Designing a minibinder for an IraD/Gp25-like domain-containing protein

The target, a bacterial IraD/Gp25-like domain-containing protein: MTVHTWLGRGLRFPVRPDSSGAIGALSGLELVRQSIEAILDTEPGERVMLPAFGCGLRRYLMAPNTVTTRAALREAVTLALGQWEPRISVTNVAVTPGEDPSLVWIEIAYVLLADLRPDNLVYPFYLR

The starting binder, 78 residues long: SDIFFQQLLKAGFNRMSPQETQEFLDFHQKYKKGEATEKEIKKYRKIYREVASDEHPELSEEEIDELVDDLLEYLKNL

This is the structural model for those sequences.
Amino acid sequence: MTVHTWLGRGLRFPVRPDSSGAIGALSGLELVRQSIEAILDTEPGERVMLPAFGCGLRRYLMAPNTVTTRAALREAVTLALGQWEPRISVTNVAVTPGEDPSLVWIEIAYVLLADLRPDNLVYPFYLR
Amino acid sequence: SDIFFQQLLKAGFNRMSPQETQEFLDFHQKYKKGEATEKEIKKYRKIYREVASDEHPELSEEEIDELVDDLLEYLKNL
């Protein structure tokens, strides 16, 4: 097994590839937030090279804005982010109704694994 | 590598409630400063020993203990 090779016990942790000259590049935090949004925006099958990628939120279009629908959205988001965004650990997903009957607010609380920093993101989703 | 430890930490968080995750994050801040109690250190050593055993069933008990020691050192320097 490769555990012993990874340990190295004195190995310096690597600097991210873009830290040396990527002055105009998005921060690691912004890249993660963009990735979360991309996962939520994507239906499986939309990426030719990776057809399993995505969250599948559009299957809830035209669903009633009920406790049951919101629980299903919460579960779908939790599973998709666990599968497709390895740089975070999702701590909570809250789905609450908006003022508009077709709107839900998806609030995602997560920990950035690189520095154990908590963060959150609010994603609006329209059922219609 | 950092990714290996990050995935081990993630596996641990997957076993924790949101409150338990926050307690660990609070512990981490104290641990970096040398302010964590021995009770707290023993608590998370035990938790991560179990996590490591589940994630790496091929490792001996001694290897698991070494891995958890290395994880704690990683956390101290994070």
């Amino acid at each position: 097994m490769t555990v012993h090779t990874w340990l190295g016990r004195g190995l310096r942790f690597p600097v991210r590839p873009d830290s040396s000259g990527a002055i105009g590049a998005l921060s690691g935090l912004e890249l993660v937030r963009q990735s979360i949004e991309a996962i939520l925006d994507t239906e499986p099958g939309e990426r030719v090279m990776l057809p399993a990628f995505g969250c599948g939120l559009r299957r809830y279009l035209m669903a009633p804005n009920t406790v049951t629908t919101r629980a299903a959205l919460r579960e779908a988001v939790t599973l998709a982010l666990g599968q497709w965004e390895p740089r975070i650990s999702v701590t909570n997903v809250a789905v609450t109704p908006g003022e508009d009957p077709s709107l839900v607010w998806i609030e995602i609380a997560y920990v950035l694994l690189a520095d154990l920093r908590p963060d959150n993101l609010v994603y609006p989703f329209y059922l219609r | 590598s950092d990714i290996f430890f990050q995935q081990l930490l993630k596996a641990g968080f997957n076993r924790m409630s949101p409150q338990e995750t926050q307690e660990f994050l609070d512990f981490h801040q104290k641990y970096k400063k040398g302010e964590a109690t021995e009770k707290e250190i023993k608590k998370y050593r035990k938790i991560y020993r179990e996590v490591a055993s589940d994630e790496h069933p091929e490792l001996s008990e001694e290897e698991i203990d070494e891995l958890v020691d290395d994880l704690l050192e990683y956390l101290k320097n994070l």

The site includes target strand residues I88, S89, T91, V111 and L116, target loop residues P86, L113 and A114, and a stretch near the target's N-terminus containing W6, L7 and F13. The binder approaches mainly through helices 1, 2 and 4. All structures and changes in binding here are predicted, not measured.

Each design is made from, and compared with, the best so far, called the reference. Residues belong to the binder unless marked as the target's.

1. Is D2E+L25F predicted to bind better than the starting reference, worse, or the same? Far worse. In the reference, D2 in helix 1 has no steady target contact, while L25 in helix 2 rests against target V111 and L116. The variant cannot be placed reliably. A rigid ring may fit poorly where leucine sat, though neither mutation is tested alone.

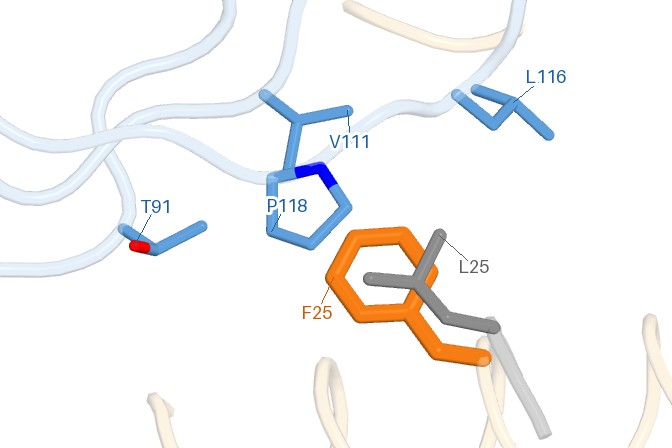
L25F beside target V111, L116 and P118, with the old side chain gray, the new one orange and target residues blue. Dashes in these pictures mark polar contacts in a single prediction; the discussion ignores those that don't recur across predictions.

2. Is L8F+T21V expected to harm or help the complex? It helps, and becomes the reference. Position 8 in helix 1 has no steady contact before or after. In helix 2, T21 only grazes target T91 and V111, whereas valine settles against target T91. The pose shifts, bringing K10 against target S89. Replacing a hydroxyl with a methyl plausibly improves packing, but the gain belongs to the pair.

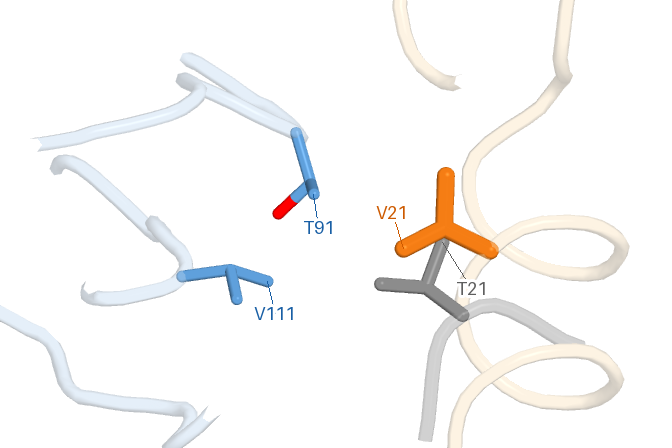
T21V with target T91 and V111.

3. Would Q7H make a stronger or weaker candidate? Weaker, by prediction. Q7 in helix 1 hydrogen-bonds to the backbone of target P86. Histidine finds no lasting partner, and the pose shifts. Its ring probably cannot reproduce the reach of glutamine's flexible amide.

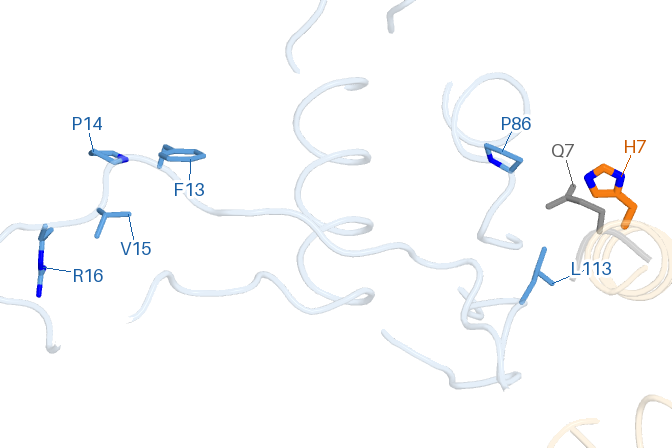
Q7H with target F13, V15 and P86.

4. Is predicted binding better, worse or unchanged with K10R+L75H? Worse. K10 in helix 1 hydrogen-bonds to the target I88 backbone and lies against target S89 and L113. Arginine adds backbone bonds to target G82 and E85, and trades packing on target S89 for target G82 and P86. Position 75 in helix 4 just brushes target L116 either way. The contacts do not explain the decline: extra hydrogen bonds need not improve a design.

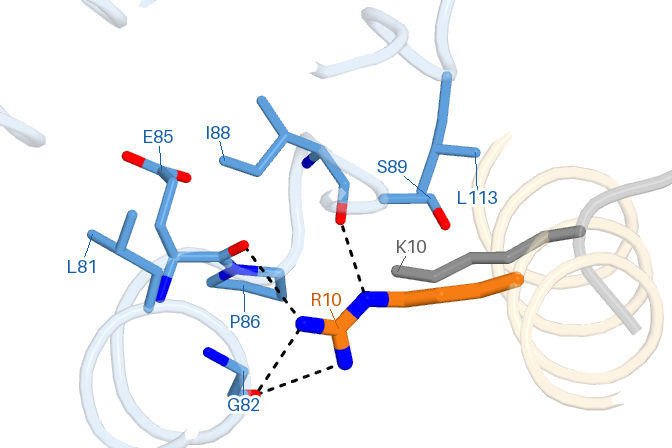
K10R with target G82, E85, P86 and I88.

5. Does H56F harm or help the modelled complex? It helps, and is carried forward. H56, in a loop, touches target L11, yet the more hydrophobic phenylalanine has no steady target contact in this model. The contacts leave the gain unexplained.

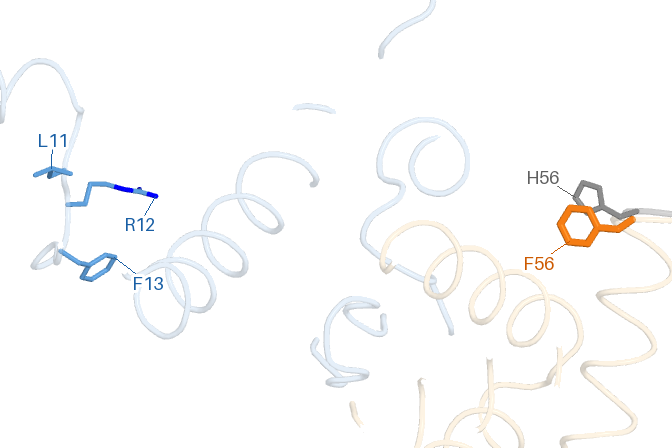
H56F with target L11, R12 and F13.

6. Would L9V+V21S+H28I be a stronger or weaker predicted binder? Much weaker, with no dependable pose. In the reference, L9 in helix 1 and H28 in helix 2 both meet target L116, and V21 meets target T91. Shortening L9, making position 21 polar and replacing the H28 ring may together undermine this packing.

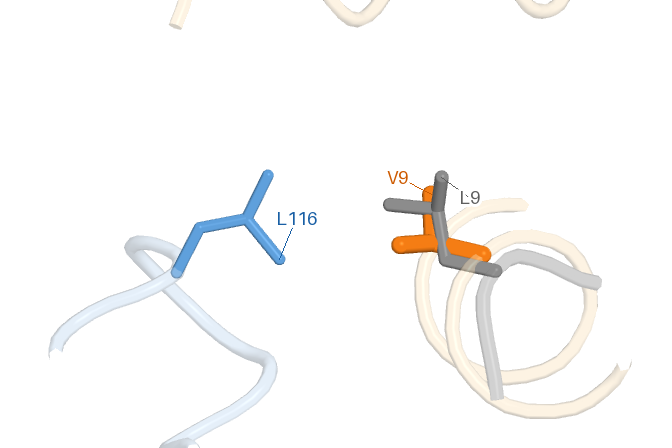
L9V near target L116, overlaid on the earlier design's pose.

7. Is F4L+Q7D computed to bind better, worse or the same? About the same, so the reference stays. In helix 1, F4 has no steady contact at this stage, while leucine reaches target L7, L11 and F13. Aspartate gives up Q7's bond to the target P86 backbone, but touches target F13 and forms a salt bridge with target R16. The new contacts may offset the lost bond.

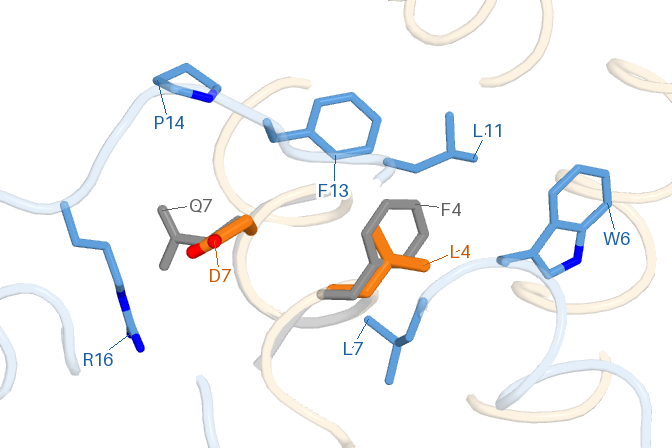
F4L+Q7D with target L7, L11, F13 and R16, the old binder overlaid on the new pose.

8. Is K10W+H28M harmful or helpful in the prediction? Very harmful, and no reliable pose emerges. The mutations remove the lysine that bonds to the target I88 backbone and the histidine lying against target L116. Bulky tryptophan seems a poor substitute for a slender chain tipped with an amine, although methionine may contribute too.

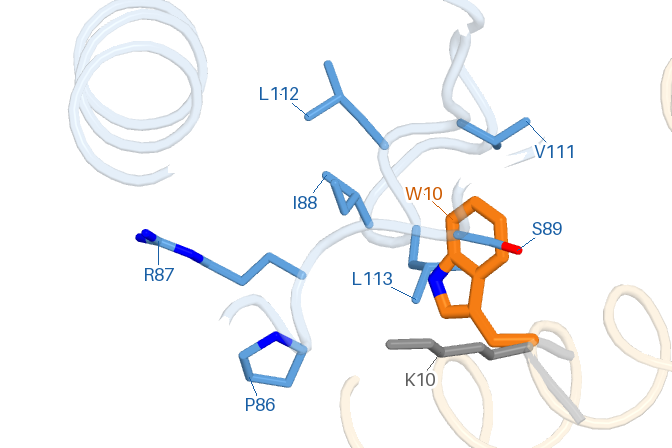
K10W with target I88, S89 and L113, overlaid on the earlier design's pose.

9. Would Q6R+Q19S+L71F be a stronger or weaker candidate? Far weaker, as modelled. Arginine in helix 1 keeps Q6's packing against target L113 and A114. Positions 19 in helix 2 and 71 in helix 4 lack steady contacts in both designs, and F5 gains one with target W6. Nothing in these contacts accounts for so large a drop.

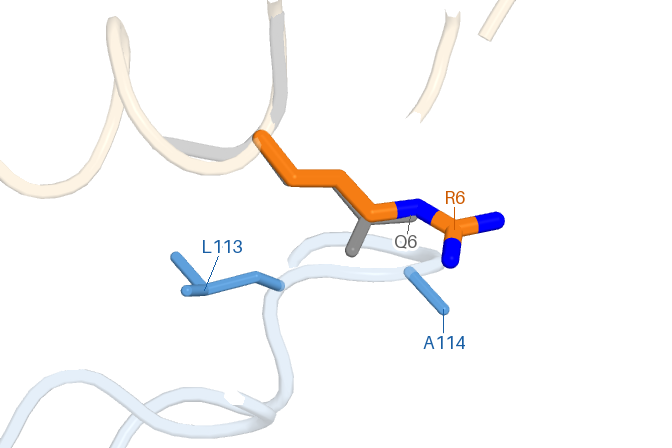
Q6R with target L113 and A114, the old binder overlaid on the new pose.

10. Does V21I+H28N+Y48W leave predicted binding better, worse or the same? Worse. Isoleucine still meets target T91, but the smaller asparagine scarcely reaches target L116, where H28 packed. Position 48 in helix 3 stays out of steady contact. E66 gains a salt bridge with target R9, while K10 loses target S89 and L25 loses target V111 and P118. The lost packing may outweigh the new charge pair.

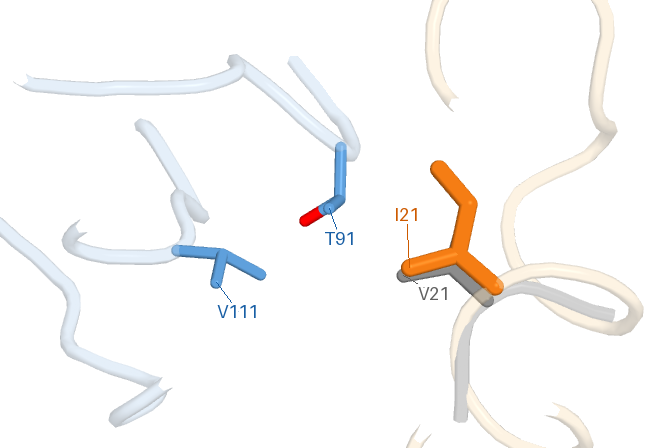
V21I with target T91 and V111, the old binder overlaid on the new pose.

11. Is F13Q expected to harm or help binding? It harms it greatly. The binder's F13, in helix 1, spans target S89, L113 and L116. Glutamine touches and hydrogen-bonds to target S89 but leaves both leucines. Q7, L9 and K10 also lose contacts, though K10 and P18 find new ones. This patch appears to need a broad hydrophobic side chain more than a polar bond.

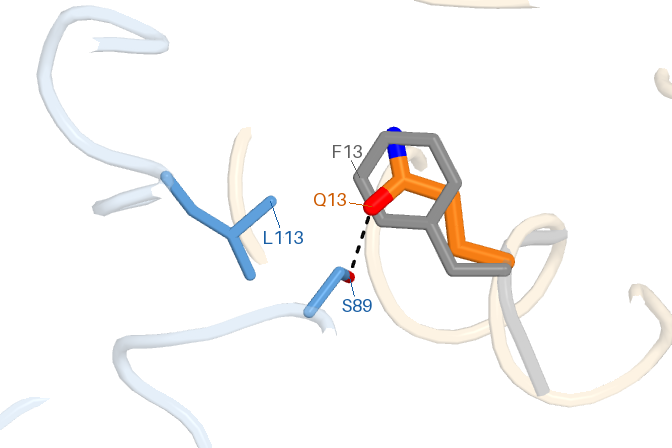
F13Q with target S89 and L113, the old binder overlaid on the new pose.

12. Would P18A+E63D+E66D be stronger or weaker in the prediction? Stronger, and it becomes the reference. In helix 2, P18 by now only skims target T91 and N92, whereas alanine sits against target T91. In helix 4, neither glutamate has a steady contact, but both aspartates meet target W6, and D63 forms a salt bridge with target R9. Shorter side chains may allow a closer fit, though no single mutation can be credited.

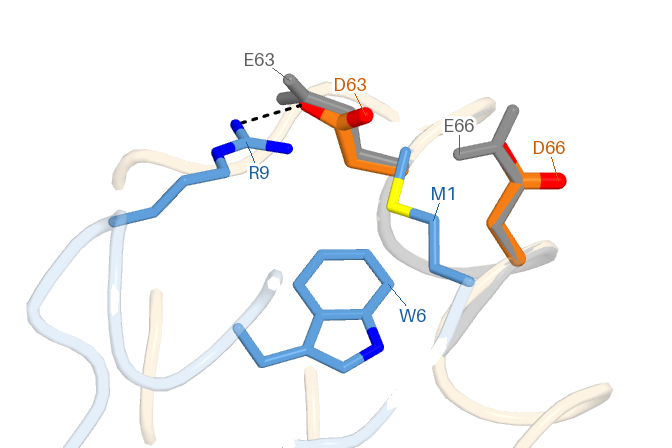
E63D+E66D with target M1, W6 and R9, the old binder overlaid on the new pose.

13. Is L9H predicted to bind better, worse or the same? Worse. Histidine keeps leucine's contact with target L116, and the binder's F13 and F24 gain packing. However, Q7 loses target V15 and its bond to target P86, and K10 loses target S89. A polar ring beside the target's leucine may unsettle the seating of helix 1.

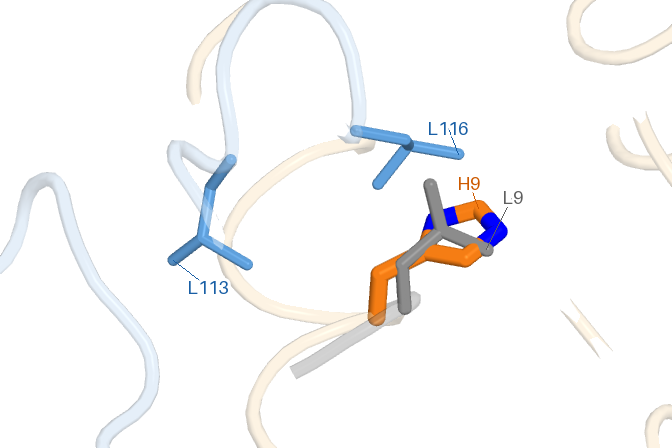
L9H with target L113 and L116.

14. Does F4I+V21W harm or help the computed complex? It harms it severely. In this reference, F4 lies across target V3, W6, L7, L11 and F13; isoleucine retains only target L7. Tryptophan keeps valine's contact with target T91, adds a hydrogen bond to it and reaches target V111 and P118, while L25 loses target V111. Lost aromatic coverage, crowding of L25, or both could be responsible.

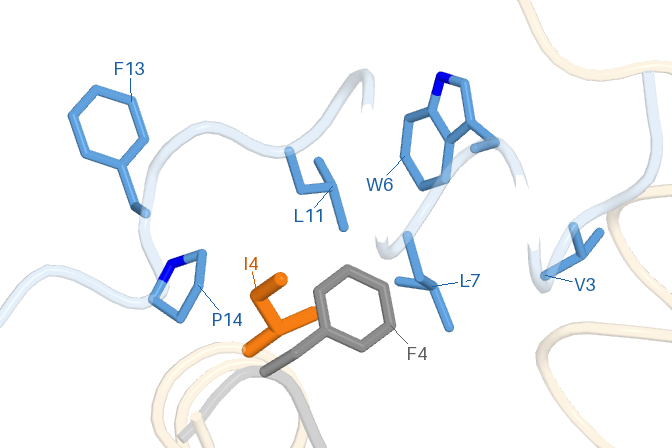
F4I with target V3, W6, L7, L11 and F13.

15. Would K10Q+L75W be a stronger or weaker predicted binder? Much weaker. Glutamine touches and hydrogen-bonds to target S89, but lacks lysine's bond to the target I88 backbone and its packing on target L113. Tryptophan loses L75's faint touch on target L116. F24 gains that target residue, but Q7, L25 and D63 lose contacts. Lysine's reach and charge may matter, although the second mutation clouds that reading.

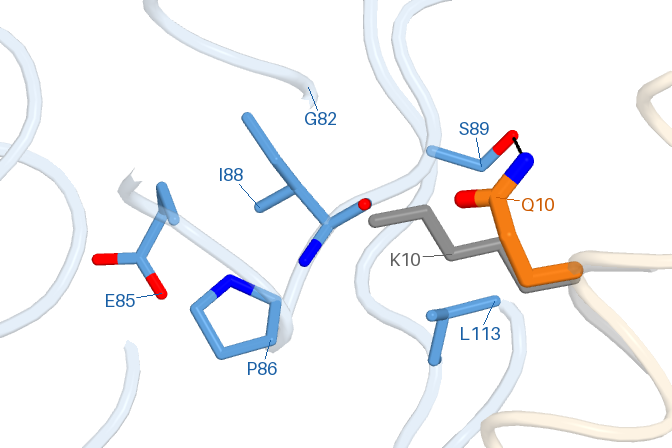
K10Q with target I88, S89 and L113.

16. Is modelled binding better, worse or the same with K10Y+A11F+V21T? Far worse, with no trustworthy pose. In the reference, K10 bonds to target I88, its helix 1 neighbour A11 sits against target F13, and V21 meets target T91. Adjacent aromatic rings may overcrowd this face, while threonine returns a polar group to position 21.

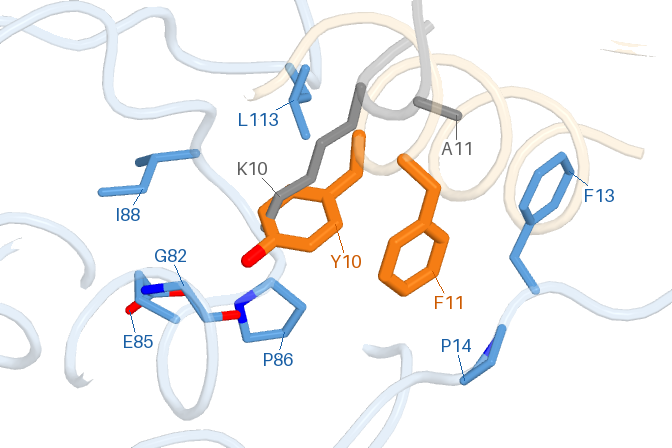
K10Y+A11F with target F13, P86 and I88, overlaid on the earlier design's pose.

17. Is F56L predicted to be harmful or helpful? Harmful. In the current reference, loop residue F56 does rest on target L11, R12 and F13. Leucine holds none of these, and Q7, L59 and D66 lose packing as well. Since histidine also fares worse than phenylalanine, the position seems to favor a side chain that is both aromatic and hydrophobic.

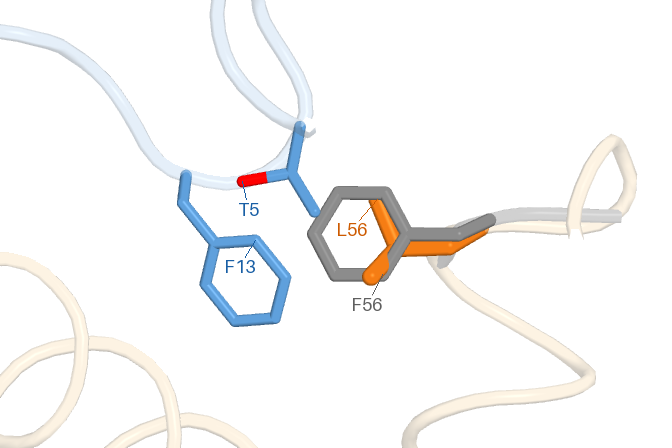
F56L with target T5 and F13, the old binder overlaid on the new pose.

The best overall is design 12, which carries L8F+P18A+T21V+H56F+E63D+E66D. It is predicted to bind far better than the start, with a confidently modelled interface.

Its sequence: SDIFFQQFLKAGFNRMSAQEVQEFLDFHQKYKKGEATEKEIKKYRKIYREVASDEFPELSEEDIDDLVDDLLEYLKNL

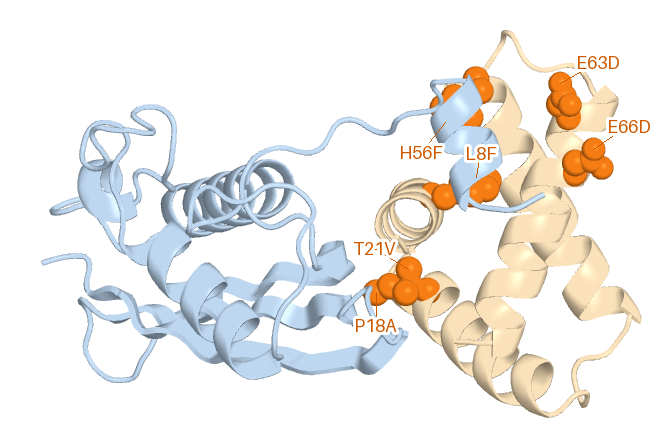
The final complex, with the target pale blue, the binder pale orange and side chains that differ from the start as orange spheres.

What does this target want from a binder? The predictions favor hydrophobic cover over target V111, L113 and L116, supplied by binder L9, F13 and L25, with H28 alongside. Nearby, they favor flexible hydrogen-bond donors, Q7 and K10, reaching the backbone of target P86 and I88. Against target T91, the best design places compact nonpolar residues, A18 and V21.

Along the target's N-terminal stretch, the predictions favor phenylalanine at binder positions 4 and 56, and aspartate at 63 and 66 beside target W6, with D63 pairing with target R9. Single mutations support the choices at binder positions 7, 9, 13 and 56; the others rest on contacts and combined mutations.

The predictions argue against polar replacements for binder L9 or F13, histidine at 7 and leucine at 56. Less certainly, they argue against replacing K10 or H28, or adding bulky rings at binder positions 11, 21 or 25, since every design that does so fares worse, always in company with other mutations.